# Design review: a minibinder against a Stenotrophomonas DUF6911 protein

The binder covered a surface built mainly from beta strands, where lysines and arginines stood among aromatic and aliphatic side chains and a few acids, with loops at the margins. This surface belonged to a DUF6911 family protein from an unclassified Stenotrophomonas, and the sequence used may be one domain of it. All structures and outcomes here were computational predictions, with no experimental check.

Target sequence: MSGSKRDAVVLEMRSLDRTMDPPARFVSQPDWSCVLTAIRDVFEKDGFVYLKVLAPVGSFVKEVSMKAIDGRYRVVVLTRSDDPKMAVLEWRQENDSDVMKQVRFGGDEWDVRTICTDISVAERVFKEVHDSGDIVDGLSCMKSQWDLG

Starting binder, 94 residues: MDRRERRRRAVRRFIRELRELIEELEREGVDPDVVESRFDDVLIMAQDELDMPDSIYDRIKAQLAGLEGSPDEVQARRLKEMIEEFIEVLREYE

Here is the predicted structure of the unmutated complex.
């Protein structure tokens, strides 16, 4: 439905699969199976997936991304918010027993709550962005990366 | 070749590519969306090849997102500034 429904959401996907040469790929207007395959490949083989929302320009989500290393991943969302504190969101599980714990991931120290091992989380978040250009159901789990805590 | 030399070569290569993007932005009739797309490509390749913290890339990508809706002249000027800043980050990493 590129002439009607699909053209309402315009997407670009960039992915990085370290098992490939060259590892970087670009896809204009990826269908869902393309995105899902990239997510699963990156989860299995380490790498990155970025899904950028070019239209609608009014969507809150500008881009969703996933970086995966060794069965663990983080999801980051870039927003169109005018509030600088809300420019970068990250998925964070609700688990108050792990508050303030840090782990090394990808050369950085991160709050352990931002590390996910359940691929269905990424699949649901990326599905929303793919289908609507935004995140609604998953937004409650997206927290500012730049809060102090 | 040792890892330090491989890193220096990669950094120099990325800086050269970034300078080419700056030159494009200075040309008459540039489409800054095209340059931004190419900068995105350089960022993902740098993120893969260099072991700099992901938080650096998250910040740069957030700044890029803030350009959306800018007039072409403003977008081009701000892209040039961002690319120049990233070059300085790369030099400190080298």
């Amino acid at each position: 439905m590129s002439g009607s429904k699909r053209d309402a959401v315009v997407l670009e996907m960039r992915s990085l699969d370290r098992t490939m040469d060259p590892p970087a790929r670009f896809v204009s207007q990826p269908d869902w199976s393309c995105v899902l395959t990239a997510i699963r490949d990156v989860f299995e083989k380490d790498g990155f997936v970025y899904l950028k929302v070019l239209a609608p320009v009014g969507s809150f989500v500008k881009e969703v991304s996933m970086k995966a290393i060794d069965g663990r991943y983080r999801v980051v969302v870039l927003t169109r918010s005018d509030d600088p504190k809300m420019a970068v969101l990250e998925w964070r599980q609700e688990n108050d027993s792990d508050v303030m714990k840090q782990v090394r991931f990808g050369g950085d120290e991160w709050d352990v709550r931002t590390i996910c091992t359940d691929i269905s989380v990424a699949e649901r978040v990326f599905k929303e962005v793919h289908d609507s250009g935004d995140i609604v159901d998953g937004l409650s789990c997206m927290k500012s990366q730049w809060d102090l805590g | 070749m040792d890892r330090r030399e491989r890193r220096r070569r990669a950094v120099r290569r990325f800086i050269r590519e970034l300078r080419e993007l700056i030159e494009e932005l200075e040309r008459e009739g540039v489409d800054p969306d095209v340059v931004e797309s190419r900068f995105d490509d350089v960022l993902i390749m740098a993120q893969d090849e260099l072991d700099m913290p992901d938080s650096i890339y998250d910040r740069i990508k957030a700044q890029l997102a803030g350009l959306e809706g800018s007039p072409d002249e403003v977008q081009a000027r701000r892209l040039k500034e961002m690319i120049e800043e990233f070059i300085e980050v790369l030099r400190e990493y080298e």

In the starting model, binder helix 2 lay across target R14, L16 and Y50, with acidic side chains reaching target R14, R18 and K52. Helix 3 ran from target K67 and D108 toward L78, and the following loop met target K62 and R80. Every substitution below was made in the binder, and each variant was compared with the reference, the best design up to that point.

## Helix 2 and the basic patches

With I44→R, predicted binding weakened. The isoleucine in helix 2 had rested against target R14, L16 and Y50. Arginine kept Y50 and formed a salt bridge with target E63, but left R14 and L16, while binder E36, S37 and D40 also lost contacts. The new charge pair apparently could not replace a nonpolar side chain seated in the middle of this patch, and isoleucine stayed.

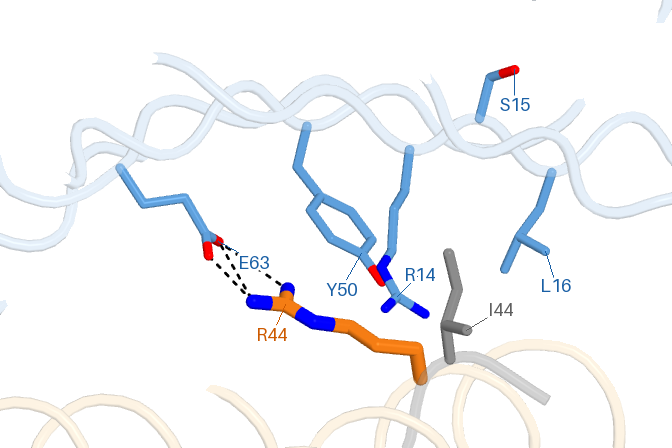
I44→R beside target R14, L16, Y50 and E63, with the old side chain in gray, the new one in orange and the target's residues in blue. These views use one predicted model apiece and draw its polar contacts as dashes; some don't hold up in repeat predictions, and the text doesn't count them.

For S37→I together with E68→D, the predicted direction of binding was downward. Binder S37 in helix 2 had been hydrogen bonded to target R14, including through the backbone, whereas isoleucine only grazed that arginine. In the loop after helix 3, the shorter aspartate preserved the salt bridges to target K62 and R80 but no longer nestled against R80. Either loss could have mattered, and neither substitution was kept.

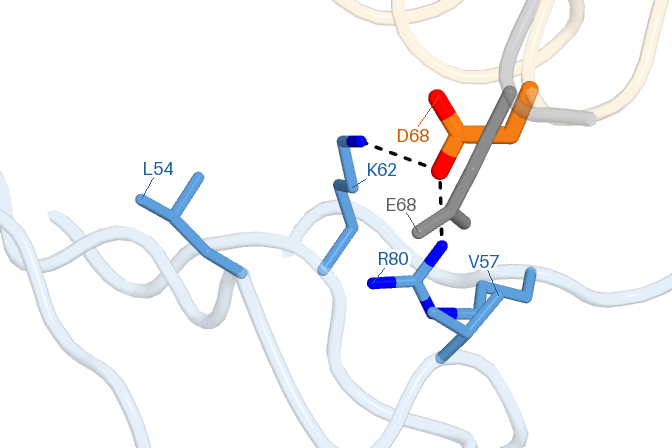
E68→D with target L54, V57, K62 and R80.

The binder bearing D40→E and A65→V was predicted to engage the target more tightly than the reference did. Glutamate in helix 2 retained the salt bridge to target K52, although it came near the like charge of target E63. In helix 3, alanine had touched only target K62, while valine also reached L78 and R80. That fuller packing was a plausible source of the gain, but the substitutions were not tested separately. Both entered the reference, despite the loss of the bridge from binder E36 to target K52 and the backbone bond from binder S37 to target R14.

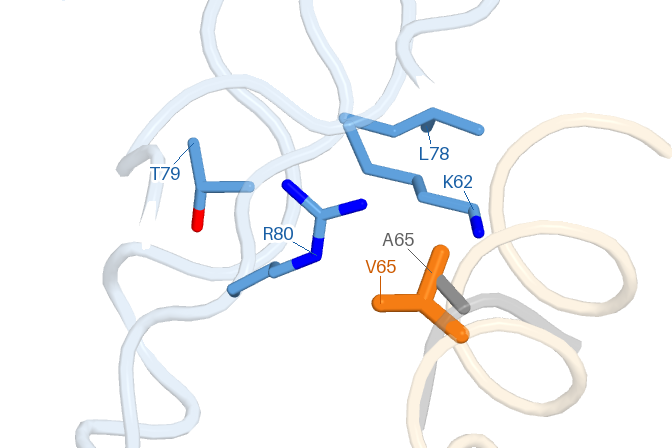
A65→V with target K62, L78, T79 and R80.

Together, E40→L, D54→V and K61→W greatly destabilized the predicted complex. Binder E40 had paired with target K52, and in helix 3, D54 had paired with target K67 and K61 with target E63. All the replacements were uncharged and could not sustain those salt bridges. The variant had no reliable modelled placement on the target, so its new contacts could not be read or the damage assigned to one position. It was discarded.

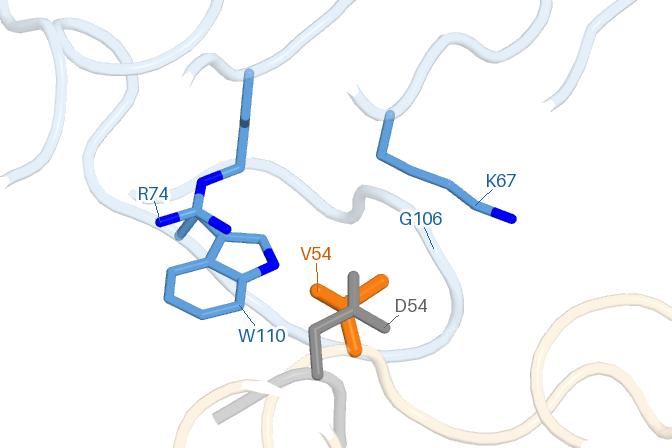
D54→V with target K67, R74, G106 and W110.

## The middle of helix 3 and the end of helix 2

R59→D was evaluated for its effect on predicted binding, and the call was neutral. This helix 3 arginine had only brushed target W146, and aspartate made no lasting contact. Binder P53 lost its contact with target D108, and binder D58 its hydrogen bond to target Q145, without evident cost. Tolerance of a charge reversal suggested a peripheral position, and the reference kept arginine.

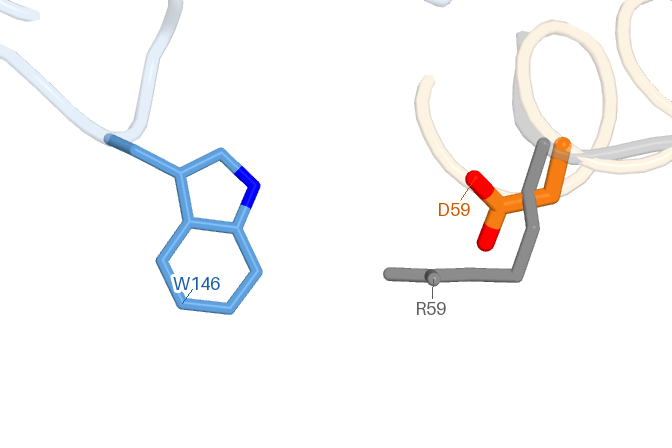
R59→D near target W146.

With D58→L, predicted binding improved. The helix 3 aspartate had made a hydrogen bond to target Q145; leucine gave this up and settled against target V76. With target L78 and V88 also nearby, the site probably suited a hydrocarbon better than a carboxylate, which is costly to strip of water.

Elsewhere, binder Y57 gained contact with target F48, binder M45 reached target A24, and the S37 backbone bond returned, while binder Q47 let go of target F48 and Y50. This single substitution was carried forward.

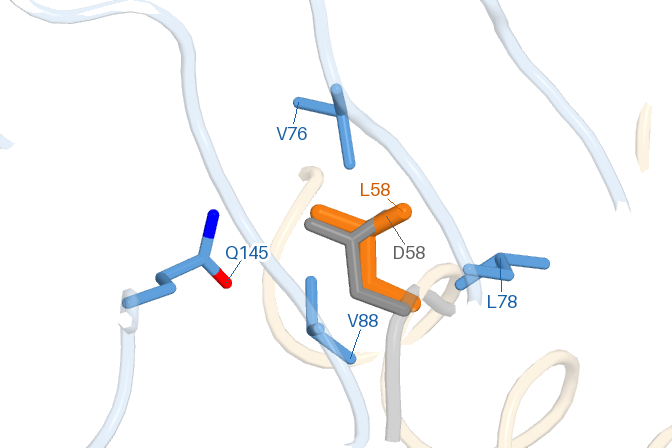
D58→L with target V76, L78, V88 and Q145.

For M45→V, E49→D and Q63→A combined, the predicted trend in binding was upward. In helix 2, methionine had touched target A24, and the compact, branched valine met both P23 and A24. Binder positions 49 in helix 2 and 63 in helix 3 had no persistent target contact before or after.

Binder E40 also came against target R14, I44 reached target S15, and Q47 formed a hydrogen bond to target K67. A better fit of helix 2 around valine was a reasonable inference, though indirect effects of the other substitutions could not be excluded. All three joined the reference.

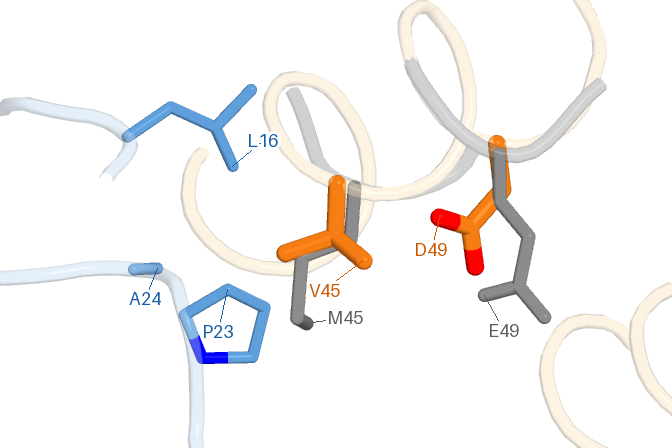
M45→V and E49→D with target L16, P23 and A24.

## The loops and the ends of helix 3

The binder bearing P53→I was predicted to hold the target far less tightly than the reference did. Proline sat in the loop leading into helix 3 and only skimmed target G107 and D108. With isoleucine, the binder found no dependable position in the model. So light a contact hardly explained the loss; proline's ring restricts the backbone and may have set up the turn that presented binder D54 and S55. Proline was retained.

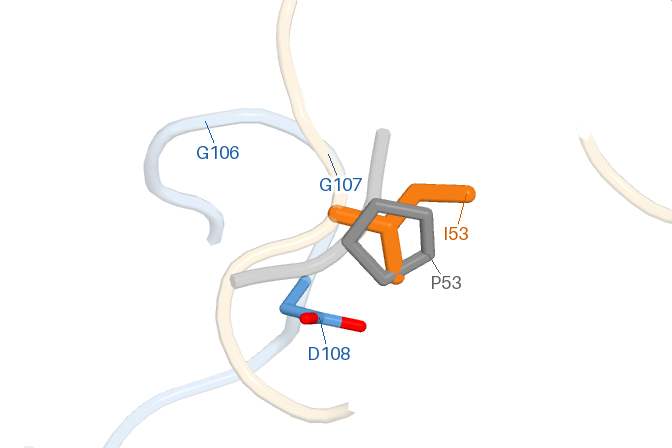
P53→I beside target G106, G107 and D108.

R59→V left the stability of the predicted complex essentially unchanged. Arginine had no consistent target contact in this reference, while valine leaned against target W146. The added contact brought no clear benefit, in keeping with a position at the rim of the interface, and valine was not adopted.

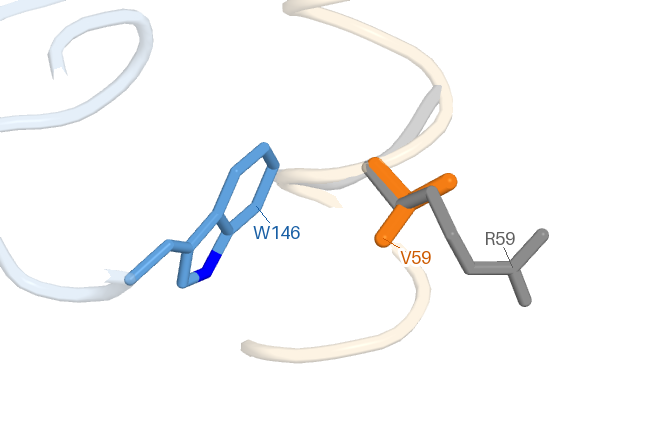
R59→V near target W146.

When E68→G was assessed, the verdict on predicted binding was strongly unfavorable. Glutamate had lain against target K62 and R80 and formed salt bridges with both. Glycine, lacking a side chain, kept none of this and may also have loosened the loop. More distant contacts changed too, with binder Q47 leaving target K67 and binder Y57 leaving target F48. The acid appeared to anchor this end of the binder, and it remained in the reference.

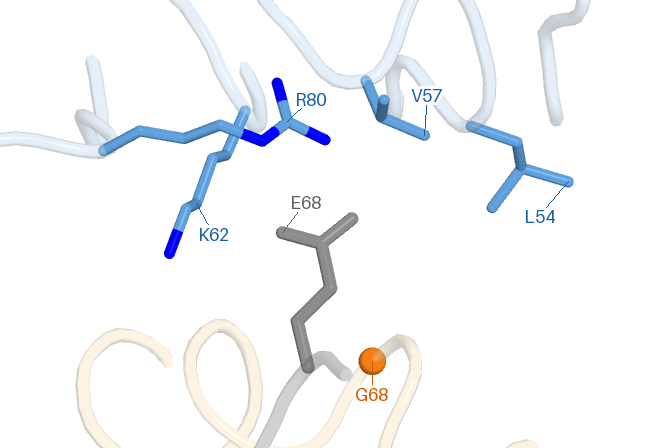
E68→G with target L54, V57, K62 and R80.

With S37→D and D54→N, modelled binding became weaker. Aspartate at 37 exchanged serine's hydrogen bonds for a salt bridge to target R14, but approached the negative charge of target E12. Asparagine at 54 kept the backbone hydrogen bond to target D108 and removed the like-charge pairing with it, yet lost the salt bridge to target K67 and the contact with W110. Each substitution thus carried a possible cost, and the pair was set aside.

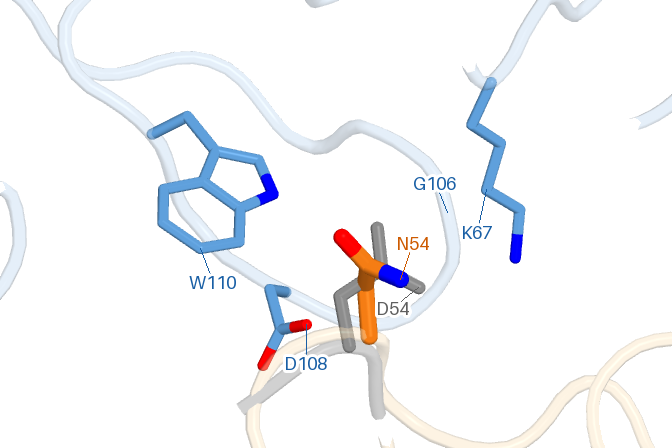
D54→N with target K67, G106, D108 and W110.

For E40→Q, D54→E and S55→N together, predicted binding moved sharply downward. Glutamine at 40 still touched target R14 and Y50 but lacked the charge for glutamate's salt bridges to R14 and K52. At the start of helix 3, the longer acid at 54 paired with target R74 instead of K67, and both 54 and 55 lost their backbone hydrogen bonds to target D108. Polar attachments on both helices had been disturbed at once, so no single cause could be identified. The reference stood.

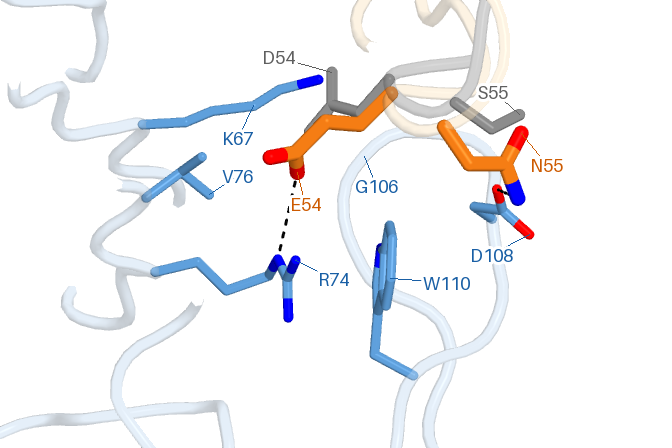
D54→E and S55→N with target K67, R74, V76, G106, D108 and W110.

## Around target R14 and the turn between the helices

The binder bearing I44→E, D54→E and A62→Y engaged the target less tightly than the reference in the prediction. Glutamate at 44 touched target F48 and Y50, but abandoned R14, S15 and L16 and lay close to the like-charged target E63. Glutamate at 54 again traded target K67 for R74, this time keeping the backbone bond to D108.

In helix 3, alanine at 62 had scarcely reached the target, whereas tyrosine contacted target L78, P84, A87 and W146 and hydrogen bonded to the S81 backbone. The binder shifted on the surface, so these contacts may have come at the expense of the original fit. Tyrosine's own effect remained unknown, and none of the substitutions was kept.

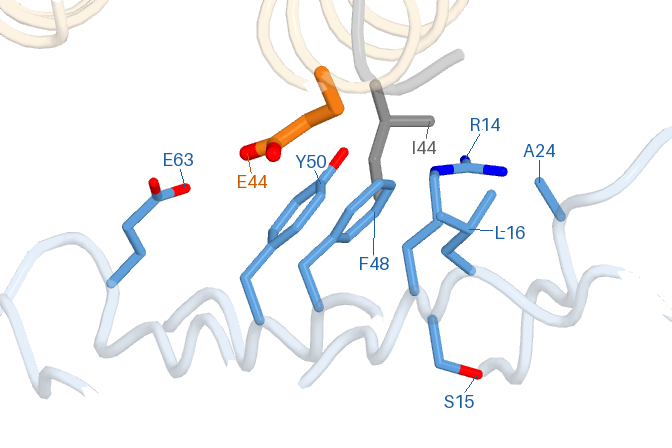
I44→E with target R14, S15, L16, A24, F48, Y50 and E63.

D41→E made no appreciable difference to the predicted stability of the complex. Both acids formed a salt bridge from helix 2 to target R14, and the longer one also lay against R14 and A24. Neighboring binder E40 meanwhile lost its close packing with target R14 and its hydrogen bond to Y50. Gains and losses seemed to balance, and aspartate stayed.

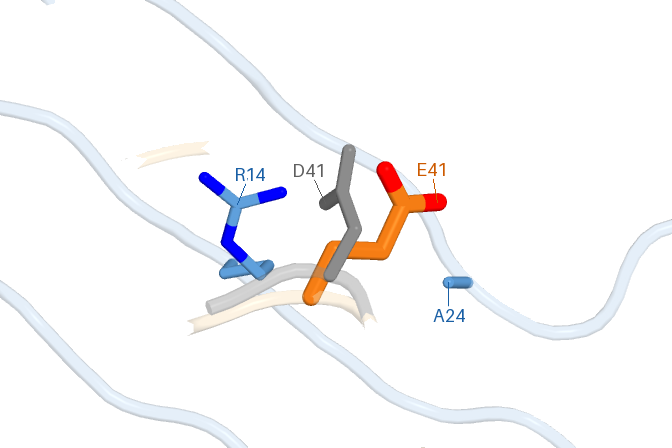
D41→E with target R14 and A24.

The call on S37→W was neutral for predicted binding. Tryptophan lost the serine side chain's hydrogen bond to target R14, but preserved the backbone bond and laid its ring against target R14 and F26. The position evidently had room for a large residue, whose packing may have offset the lost polar contact. With no net advantage to tryptophan, serine was retained.

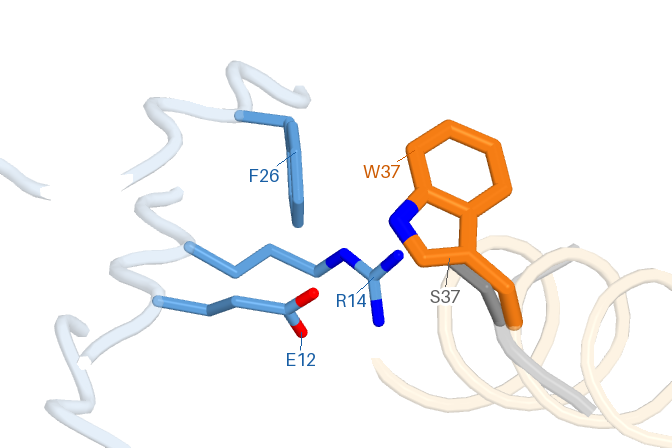
S37→W with target E12, R14 and F26.

With E40→R, predicted binding weakened greatly. Glutamate had bridged target R14 and K52 and hydrogen bonded to Y50. Arginine gained a salt bridge to target E63 but placed a positive charge beside both basic residues, and binder I44, Q47 and Y57 lost contacts as well. Made alone, this substitution suggested that complementing target R14 and K52 mattered more than satisfying E63. It was rejected.

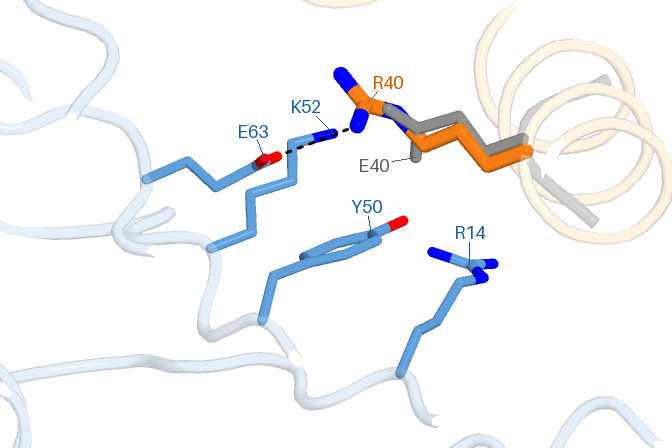
E40→R with target R14, Y50, K52 and E63.

For P53→M, the computed direction of binding was steeply downward. Methionine made fuller contact with target G107 and D108 than proline had, while on helix 2, binder E40 and I44 lost some contacts and E36 and Q47 gained others. The local contacts did not account for the size of the drop. As with isoleucine, the likelier explanation was the loss of proline's constraint on the loop, and proline stayed.

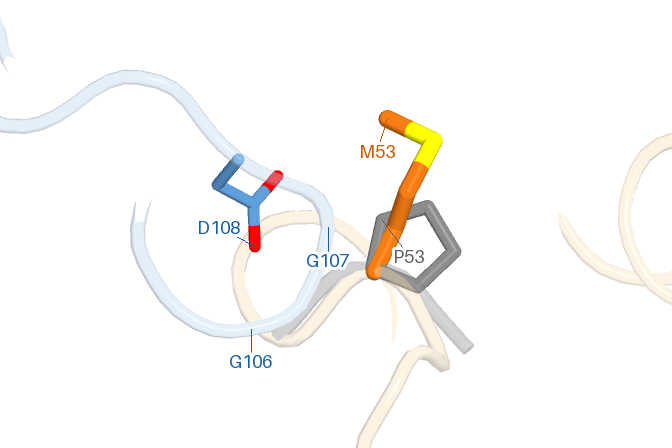
P53→M beside target G106, G107 and D108.

## The assembled interface

The best design carried D40→E, M45→V, E49→D, D58→L, Q63→A and A65→V. Its predicted binding was far better than that of the starting binder, and its interface was modelled with confidence.

Final binder: MDRRERRRRAVRRFIRELRELIEELEREGVDPDVVESRFEDVLIVAQDDLDMPDSIYLRIKAALVGLEGSPDEVQARRLKEMIEEFIEVLREYE

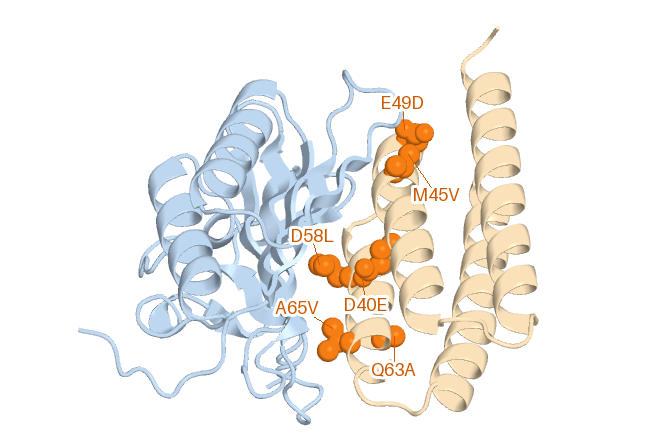
The whole final complex, with the target in pale blue, the binder in pale orange and side chains that differ from the start as orange spheres.

## What the target wanted from a binder

The predictions favored acids facing the target's basic patches: binder E40 between target R14 and K52, and binder E68 against target K62 and R80. Reversing the first charge or deleting the second side chain was very costly. Either acid served at binder 41, and binder D48 paired with target R18, though it was never varied. Aspartate at binder 54 and lysine at 61, facing target K67 and E63, also looked worth keeping, but were replaced only in combinations, as was S55 beside target D108.

Between these charges, the predictions favored aliphatic side chains: binder I44 against target R14, L16 and F48, and binder L58 against target V76, the only gain traced to a single substitution. Binder V45 at target P23 and A24, and V65 at target K62 and L78, fitted the same pattern with less direct support. Proline was strongly favored at binder 53, probably for loop shape, whereas 59 tolerated varied chemistry and 37 accepted serine or tryptophan.

The changes to avoid, on these predictions, were a charge of either sign at binder 44, loss of the acid at 40 or 68, and replacement of P53, even when the new side chain offered a contact of its own.